# Reading a nanobody interface on a monooxygenase

The target is a protein annotated as an antibiotic biosynthesis monooxygenase, from Altererythrobacter sp. BO-6; the sequence used may be just one domain of it. The site is a mostly helical stretch with charged, polar and nonpolar side chains. The binder is a nanobody of 115 residues. None of these binders has been made or assayed, and all structures and binding effects are predictions.

Target sequence: MLLIVGTVRLPAENMEAARPFMKRMADASRAEEGCVEYTYAEDVFDPGLIHVKELWVDQPALDRHFATQHLADWRQAWPSLSIGERNLRVYEVGEPRPT

Starting nanobody: QVQLVESGGALVQPGGSLRLSCAASGFTLSDFIARWYRQAPGKEREWVAGMYVKDGVASYEDSVKGRFTISRDDARNTVYLQMNSLKPEDTAVYYCNVDDDGSYWGQGTQVTVSS

Folding the sequences together gives this model.
Amino acid sequence: MLLIVGTVRLPAENMEAARPFMKRMADASRAEEGCVEYTYAEDVFDPGLIHVKELWVDQPALDRHFATQHLADWRQAWPSLSIGERNLRVYEVGEPRPT
Amino acid sequence: QVQLVESGGALVQPGGSLRLSCAASGFTLSDFIARWYRQAPGKEREWVAGMYVKDGVASYEDSVKGRFTISRDDARNTVYLQMNSLKPEDTAVYYCNVDDDGSYWGQGTQVTVSS
Repeated sequence: MLLIVGTVRLPAENMEAARPFMKRMADASRAEEGCVEYTYAEDVFDPGLIHVKELWVDQPALDRHFATQHLADWRQAWPSLSIGERNLRVYEVGEPRPT
Repeated sequence: QVQLVESGGALVQPGGSLRLSCAASGFTLSDFIARWYRQAPGKEREWVAGMYVKDGVASYEDSVKGRFTISRDDARNTVYLQMNSLKPEDTAVYYCNVDDDGSYWGQGTQVTVSS
């Protein structure tokens, strides 16, 4: 499985404008075959910092995700939202288990 | 100098076929996401297809699925859109887009499907 974690930054004043775009992106991504998790979360201490968590079953599923319309639509919105620094990393992980 | 050049747009009859090309210079396409968009007169630009160029995995807008195929030729640093079973509603200017940390656009190529 592939785990993606990291952050995306935008001006705090743009956060309300960004929410519908992030919701659309997350909802559409969760509907993809091979998407296990897709989450945006606001940092409680740093306004404008968004934590990103994604879990994909394999590399083909992640590669299909890159080719989707909803990703294209989301990235086309980045200039108007002043999406800035992105810092995402991919990890190969095993099957999840409860703790 | 980074450039994208679309070509292959033409006048075709309904039911016909056409292949569009998007040739890149100044960078290697295989590291990017390639997309086709189209814009009909008086309409907003709409997404048609996307491909992760490295492995050729593709996705399509519902109205073109089964009729259009995005592909690549790494040796020519080029992405294609094969359009079959063309309909009058496919009439538009077609744009190539390549996405990285910056977005690159071609100037477009006109496709006209005469009714």

Numbering runs sequentially along each chain and follows no antibody scheme. The site extends from target Asp63 to Gln76. At the outset, binder Ile33 and Tyr52 rest against target Phe66, and CDR2, the second antigen-binding loop, covers target Asp63, Arg64 and Ala67. In CDR3, binder Asp99 forms a salt bridge with target Arg75.

Each step changes the binder and is compared with the current lead, the best design up to that point, which is initially the starting nanobody.

## CDR2 and the neighbouring loops

Step 1 combines p.Val57Ala and p.Ser59Thr, and is predicted to strengthen binding. Ala57 touches target Asp63 and Arg64, as the larger valine does. Thr59 keeps serine's contact with target Ala67 and adds a hydrogen bond to its backbone, perhaps because branching helps orient the hydroxyl. The design gains despite losing the salt bridge from binder Asp99, though neither change can be credited alone. It becomes the current lead.

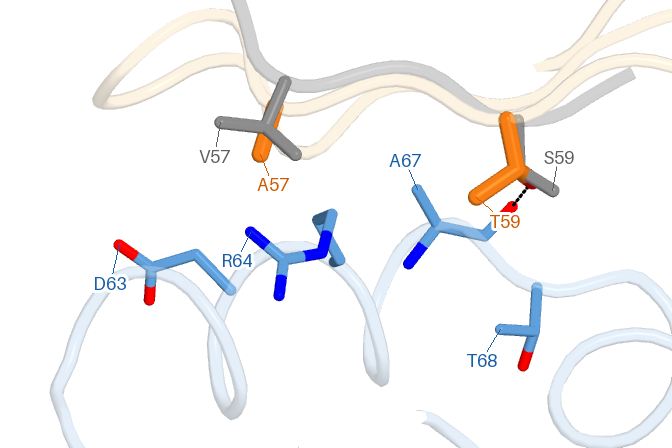
Changes p.Val57Ala and p.Ser59Thr beside target Asp63, Arg64, Ala67 and Thr68, with old side chains gray, new ones orange and target residues blue. Here and below, any dashes link polar atoms that lie close in one sampled model; only those that persist from model to model count as bonds in the text.

With p.Asp55Ser and p.Ser103Asn, step 2 is more likely to bind, by the model. Asp55 places a negative charge near target Asp63, whereas neutral Ser55 hydrogen-bonds to it. Ser103 has no steady partner, but the longer Asn103 forms a hydrogen bond with target Gln76. Binder Asp99 also regains its salt bridge. Relieved repulsion and added bonds could both contribute, and both changes are carried forward.

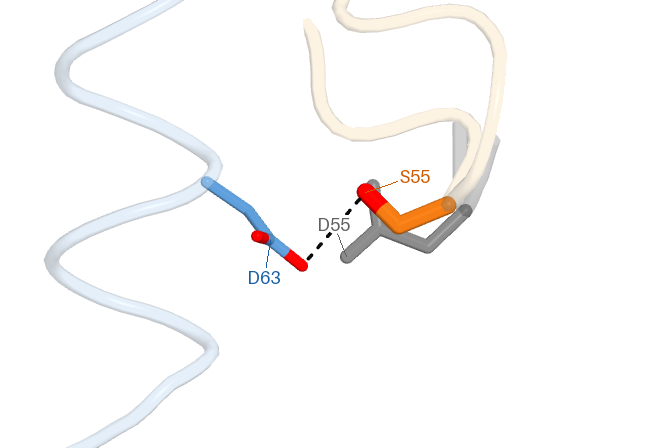
Change p.Asp55Ser beside target Asp63.

Step 3 makes p.Leu29Ser in CDR1, which is predicted to strengthen binding. Neither leucine nor serine holds a steady contact with the target, so the contacts do not explain the result. An indirect effect on the loop's shape is possible. This design becomes the current lead.

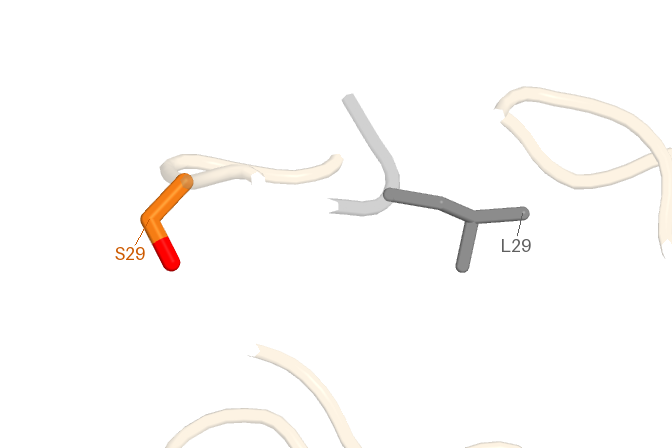
Change p.Leu29Ser, with the previous binder superimposed on the new pose and no target residue near enough to draw.

## The aromatic patch and its charged flanks

In step 4, p.Ile33Val and p.Tyr52Ser are predicted to weaken binding greatly. Val33 still meets target Phe66, with one carbon fewer than isoleucine. Tyr52 lies against target Asp63 and Phe66, while Ser52 only grazes Asp63 and Ala67. Losing the ring plausibly leaves a gap, although the smaller residue at 33 may share the cost. The current lead stays.

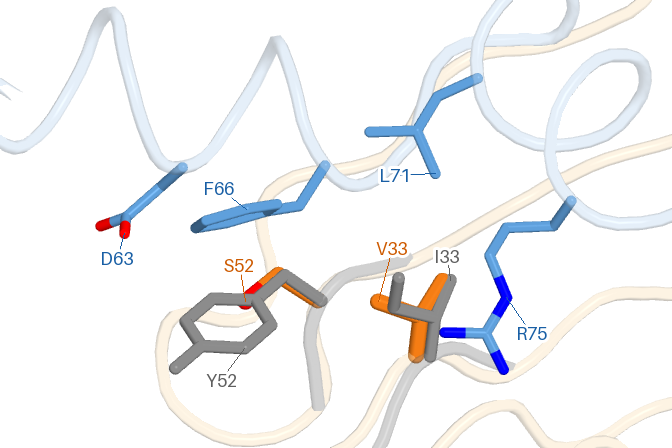
Changes p.Tyr52Ser and p.Ile33Val with target Asp63, Phe66, Leu71 and Arg75.

Step 5 introduces p.Asn97Tyr and p.Asp99Asn, leaving the nanobody far less likely to bind, by the model. In the current lead, Asn97 brushes target Gln76 and Asp99 pairs with target Arg75. The variant cannot be placed reliably, so its contacts are unknown. Asparagine lacks the charge for a salt bridge, and tyrosine may crowd position 97. Neither change is kept.

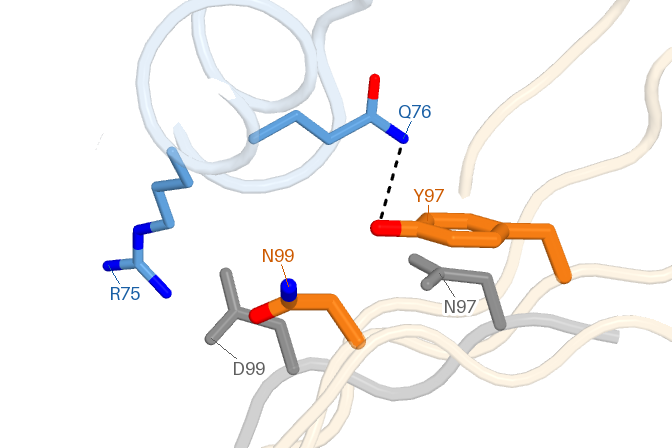
Changes p.Asp99Asn and p.Asn97Tyr near target Arg75 and Gln76.

The pair in step 6, p.Ser55Asp and p.Thr59Asp, is predicted to weaken binding and is set aside. Position 55 trades its hydrogen bond to target Asp63 for the original like-charge encounter. Asp59 still touches target Ala67 but loses the backbone bond; a carboxylate, unlike a hydroxyl, normally has no hydrogen to donate. A hydrogen bond that the current lead makes from binder Tyr37 to target Gln76 also disappears.

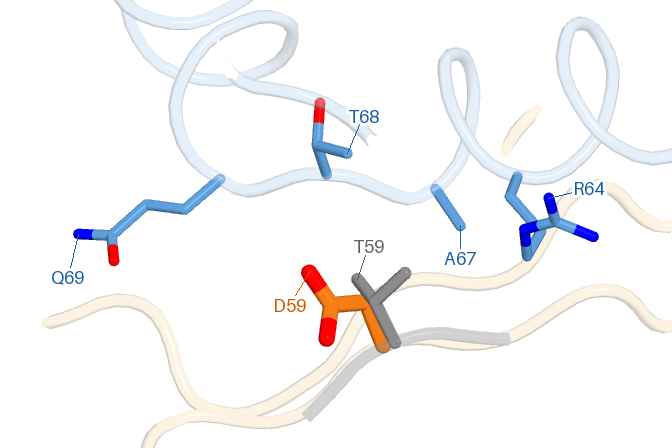
Change p.Thr59Asp among target Arg64, Ala67, Thr68 and Gln69.

Step 7 tests p.Tyr52Met alone, and the model finds it less likely to bind. Methionine reaches the same target residues as tyrosine, Asp63 and Phe66. The likely difference is the quality of the fit, since a flexible chain offers a less extensive face than a rigid aromatic ring. Tyr52 is retained.

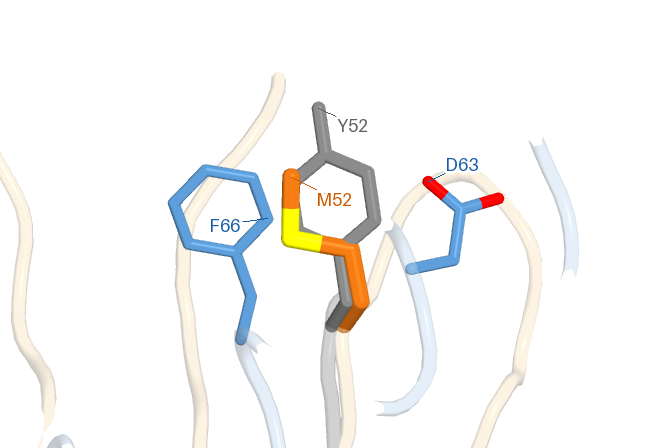
Change p.Tyr52Met against target Asp63 and Phe66.

For step 8, p.Tyr52Asp with p.Asp99Leu, the prediction is much weaker binding. No dependable pose emerges. Judging from the current lead, Asp52 would replace the ring against target Phe66 with a negative charge beside target Asp63, while Leu99 could not form the salt bridge to target Arg75. Either could be costly, and both are dropped.

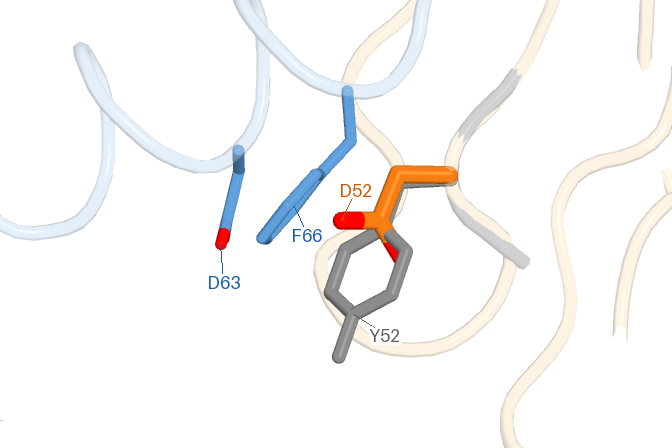
Change p.Tyr52Asp near target Asp63 and Phe66, with the variant superimposed on the earlier design's pose.

## The middle of the binding face

Step 9 brings together p.Ile33Leu and p.Gly50Glu, which are predicted to weaken binding sharply. In the current lead, Ile33 contacts target Phe66 and Gly50 just skims target Ala67. The variant's position on the target is uncertain. Glutamate may put bulk and charge where there is little room, and leucine branches differently from isoleucine. The pair is not adopted.

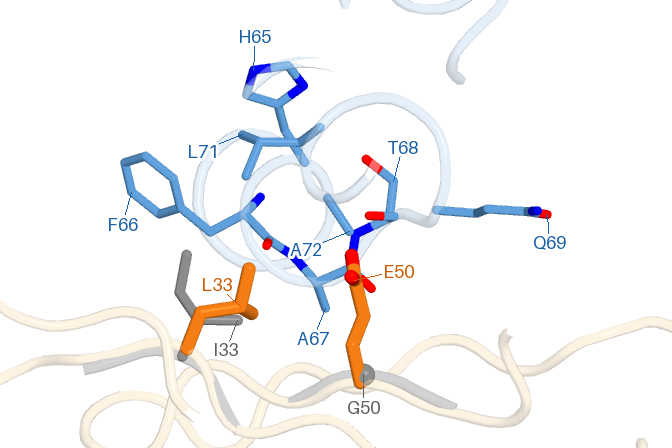
Changes p.Ile33Leu and p.Gly50Glu near target Phe66, Ala67, Thr68 and Leu71, with the variant superimposed on the earlier design's pose.

After p.Arg35Tyr and p.Ala57Asn in step 10, the design is much less likely to bind, by the model. Tyr35 takes over arginine's contact with target Ala72, and Asn57 takes over alanine's with target Asp63 and Arg64. Elsewhere, binder Asn97 gains a hydrogen bond to target Gln76, and binder Asp99 and Trp105 add packing contacts. However, binder Tyr37 and Ser55 lose their hydrogen bonds. The interface seems to shift, and new contacts need not mean a better fit. The current lead stands.

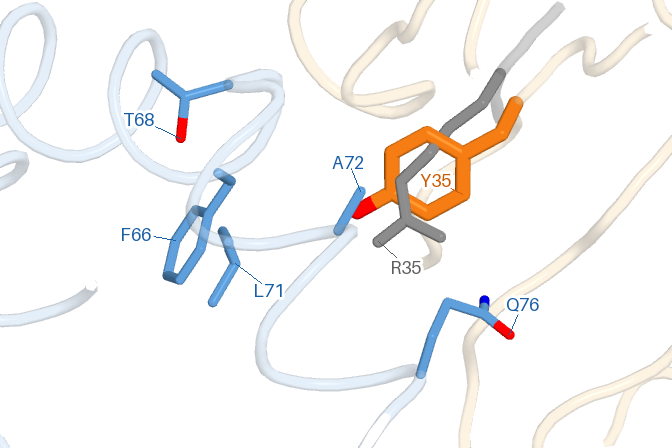
Change p.Arg35Tyr among target Phe66, Thr68, Leu71, Ala72 and Gln76.

Step 11 pairs p.Gly50Glu with p.Ser55Gln; predicted binding is far weaker, and the pair is discarded. The model settles on no clear arrangement. Glutamine may be too long to reproduce serine's hydrogen bond with target Asp63. Glu50 again replaces the glycine beside target Ala67, and its presence in both this step and step 9 suggests crowding, without isolating it.

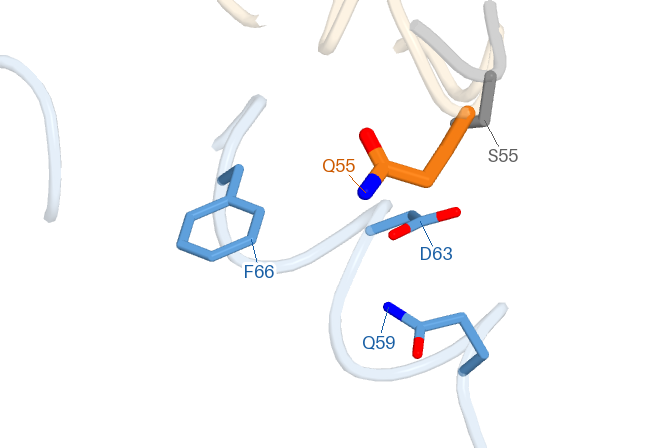
Change p.Ser55Gln near target Gln59, Asp63 and Phe66, with the variant superimposed on the earlier design's pose.

In step 12, p.Ile33Leu and p.Tyr52Lys make binding less likely, by the model. Leu33 keeps the contact with target Phe66, and Lys52 lies along target Asp63 and Phe66 as tyrosine does. Lysine might be expected to pair with Asp63, but no salt bridge appears. Like methionine, it may be an incomplete substitute for the ring. The current lead is unchanged.

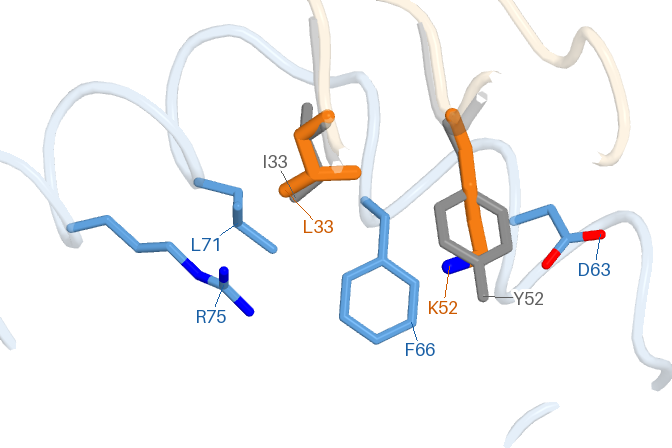
Changes p.Tyr52Lys and p.Ile33Leu with target Asp63, Phe66, Leu71 and Arg75.

Step 13 consists of p.Arg35Asn and p.Tyr52Gln, predicted to weaken binding substantially. There is no trustworthy pose to inspect. Arg35 reaches target Ala72 in the current lead, and Tyr52 covers target Asp63 and Phe66. Smaller amide side chains would probably supply less contact surface at both places. Neither goes forward.

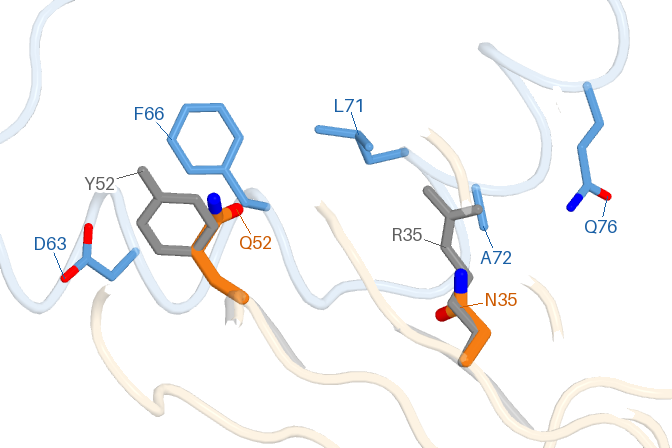
Changes p.Tyr52Gln and p.Arg35Asn near target Asp63, Phe66, Leu71 and Ala72, with the variant superimposed on the earlier design's pose.

## The two ends of the site

Step 14 applies p.Ile33His and p.Asn103Ser, and the model rates binding far less likely. Its placement of the variant is unreliable. Histidine puts a polar ring where isoleucine meets target Phe66, while serine restores the residue that earlier lacks asparagine's hydrogen bond to target Gln76. Their effects cannot be separated, and the current lead remains.

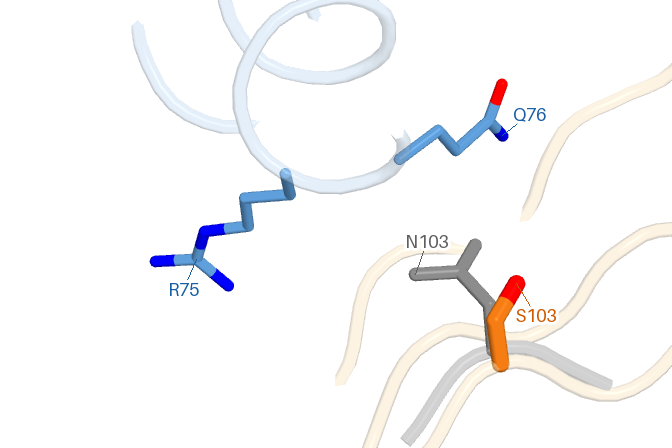
Change p.Asn103Ser near target Arg75 and Gln76, with the variant superimposed on the earlier design's pose.

On its own, p.Asp99Tyr in step 15 is predicted to weaken binding severely. Tyrosine rests against target Arg75 but gives up the salt bridge, and a new contact between binder Thr59 and target Thr68 does not compensate. This isolated change suggests that charge pairing suits the position, consistent with the asparagine and leucine variants. Asp99 stays.

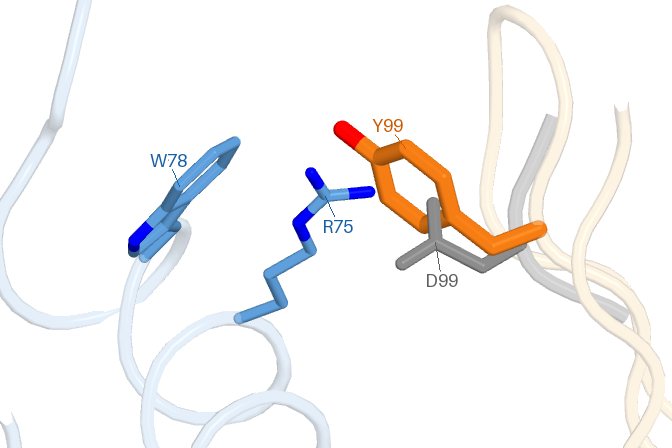
Change p.Asp99Tyr beside target Arg75 and Trp78.

Step 16 joins p.Ile33Val to p.Ser55Gln, giving a design far less likely to bind, by the model. Val33 still touches target Phe66. Gln55 touches target Asp63 but lacks serine's hydrogen bond, and binder Tyr37 loses its bond to target Gln76. Being polar is apparently insufficient at 55, where length may matter too. Both changes are left behind.

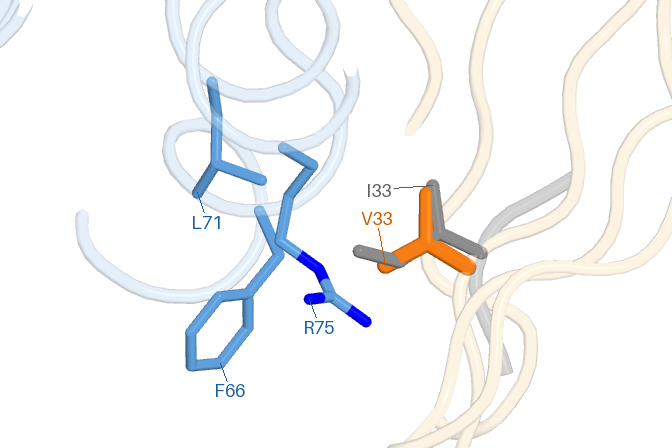
Change p.Ile33Val with target Phe66, Leu71 and Arg75.

Together, p.Ile33Val and p.Ala57Val in step 17 are predicted to weaken binding. Both valines keep their positions' partners: target Phe66 for 33, and target Asp63 and Arg64 for 57. Binder Asp99 adds packing against target Arg75, but binder Tyr37 loses its hydrogen bond and binder Ser55 its packing on target Asp63. Extra bulk at 57 may nudge CDR2 outward, though Val33 could also be responsible. The current lead holds.

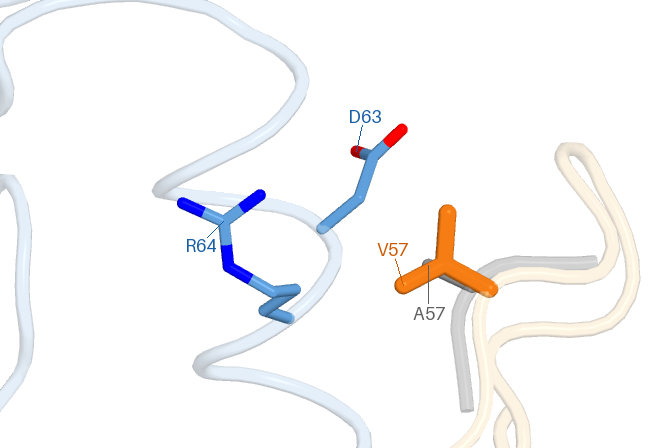
Change p.Ala57Val beside target Asp63 and Arg64.

Step 18 makes p.Tyr52Glu and p.Ser55Thr, for which much weaker binding is predicted. The variant has no well-defined pose. Glutamate would remove the ring from target Phe66 and bring negative charge toward target Asp63. Threonine keeps a hydroxyl, but whether it could preserve serine's bond to Asp63 is unknown. Neither is retained.

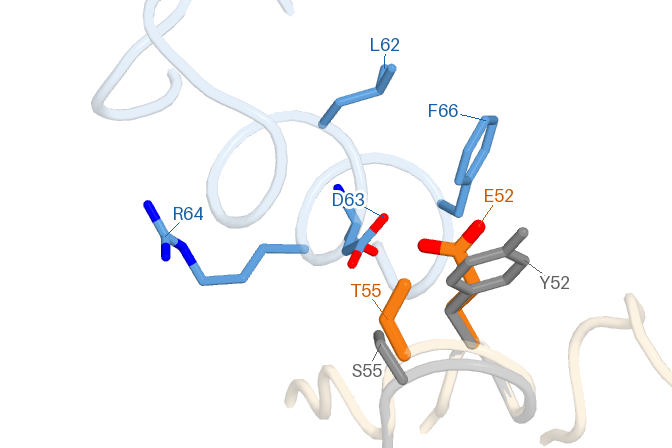
Changes p.Tyr52Glu and p.Ser55Thr near target Leu62, Asp63, Arg64 and Phe66, with the variant superimposed on the earlier design's pose.

## The whole interface

The best design overall comes from step 3 and carries p.Leu29Ser, p.Asp55Ser, p.Val57Ala, p.Ser59Thr and p.Ser103Asn. By the model, it is far more likely to bind than the starting nanobody, and its interface is predicted with confidence.

Final nanobody: QVQLVESGGALVQPGGSLRLSCAASGFTSSDFIARWYRQAPGKEREWVAGMYVKSGAATYEDSVKGRFTISRDDARNTVYLQMNSLKPEDTAVYYCNVDDDGNYWGQGTQVTVSS

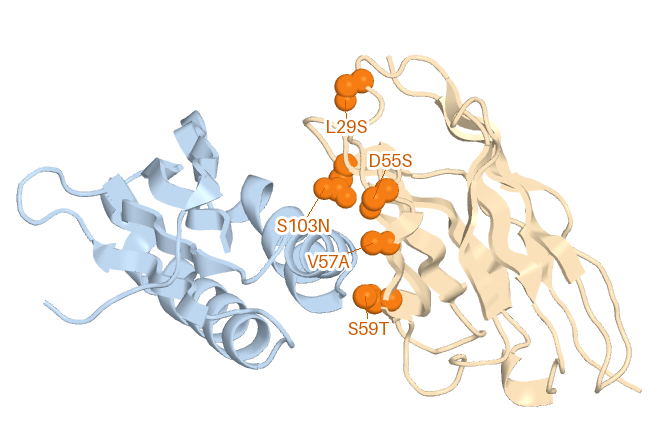
The final complex, with the target pale blue, the binder pale orange and side chains that differ from the start as orange spheres.

The predictions favor a nonpolar centre, with binder Ile33 and aromatic Tyr52 against target Phe66, and a negative charge at binder Asp99 facing target Arg75. Single changes support Tyr52 and Asp99 directly, as they do Ser29, whose benefit is unexplained. The case for Ile33 rests on paired changes.

Around that centre, the predictions favor compact, neutral hydrogen-bonding groups: binder Ser55 for target Asp63, binder Thr59 for the backbone of target Ala67, and binder Asn103 for target Gln76. The framework helps too, with Tyr37 bonding to target Gln76 and Trp47 lying against target Thr68 and Gln69. Binder Arg35 supplies the reach to target Ala72, while positions 50 and 57 appear best kept small.

The designs that the model disfavors suggest what to avoid: acidic side chains near target Asp63, loss of the ring at binder position 52, loss of the charge at 99, and added bulk at 50, 55 or 57.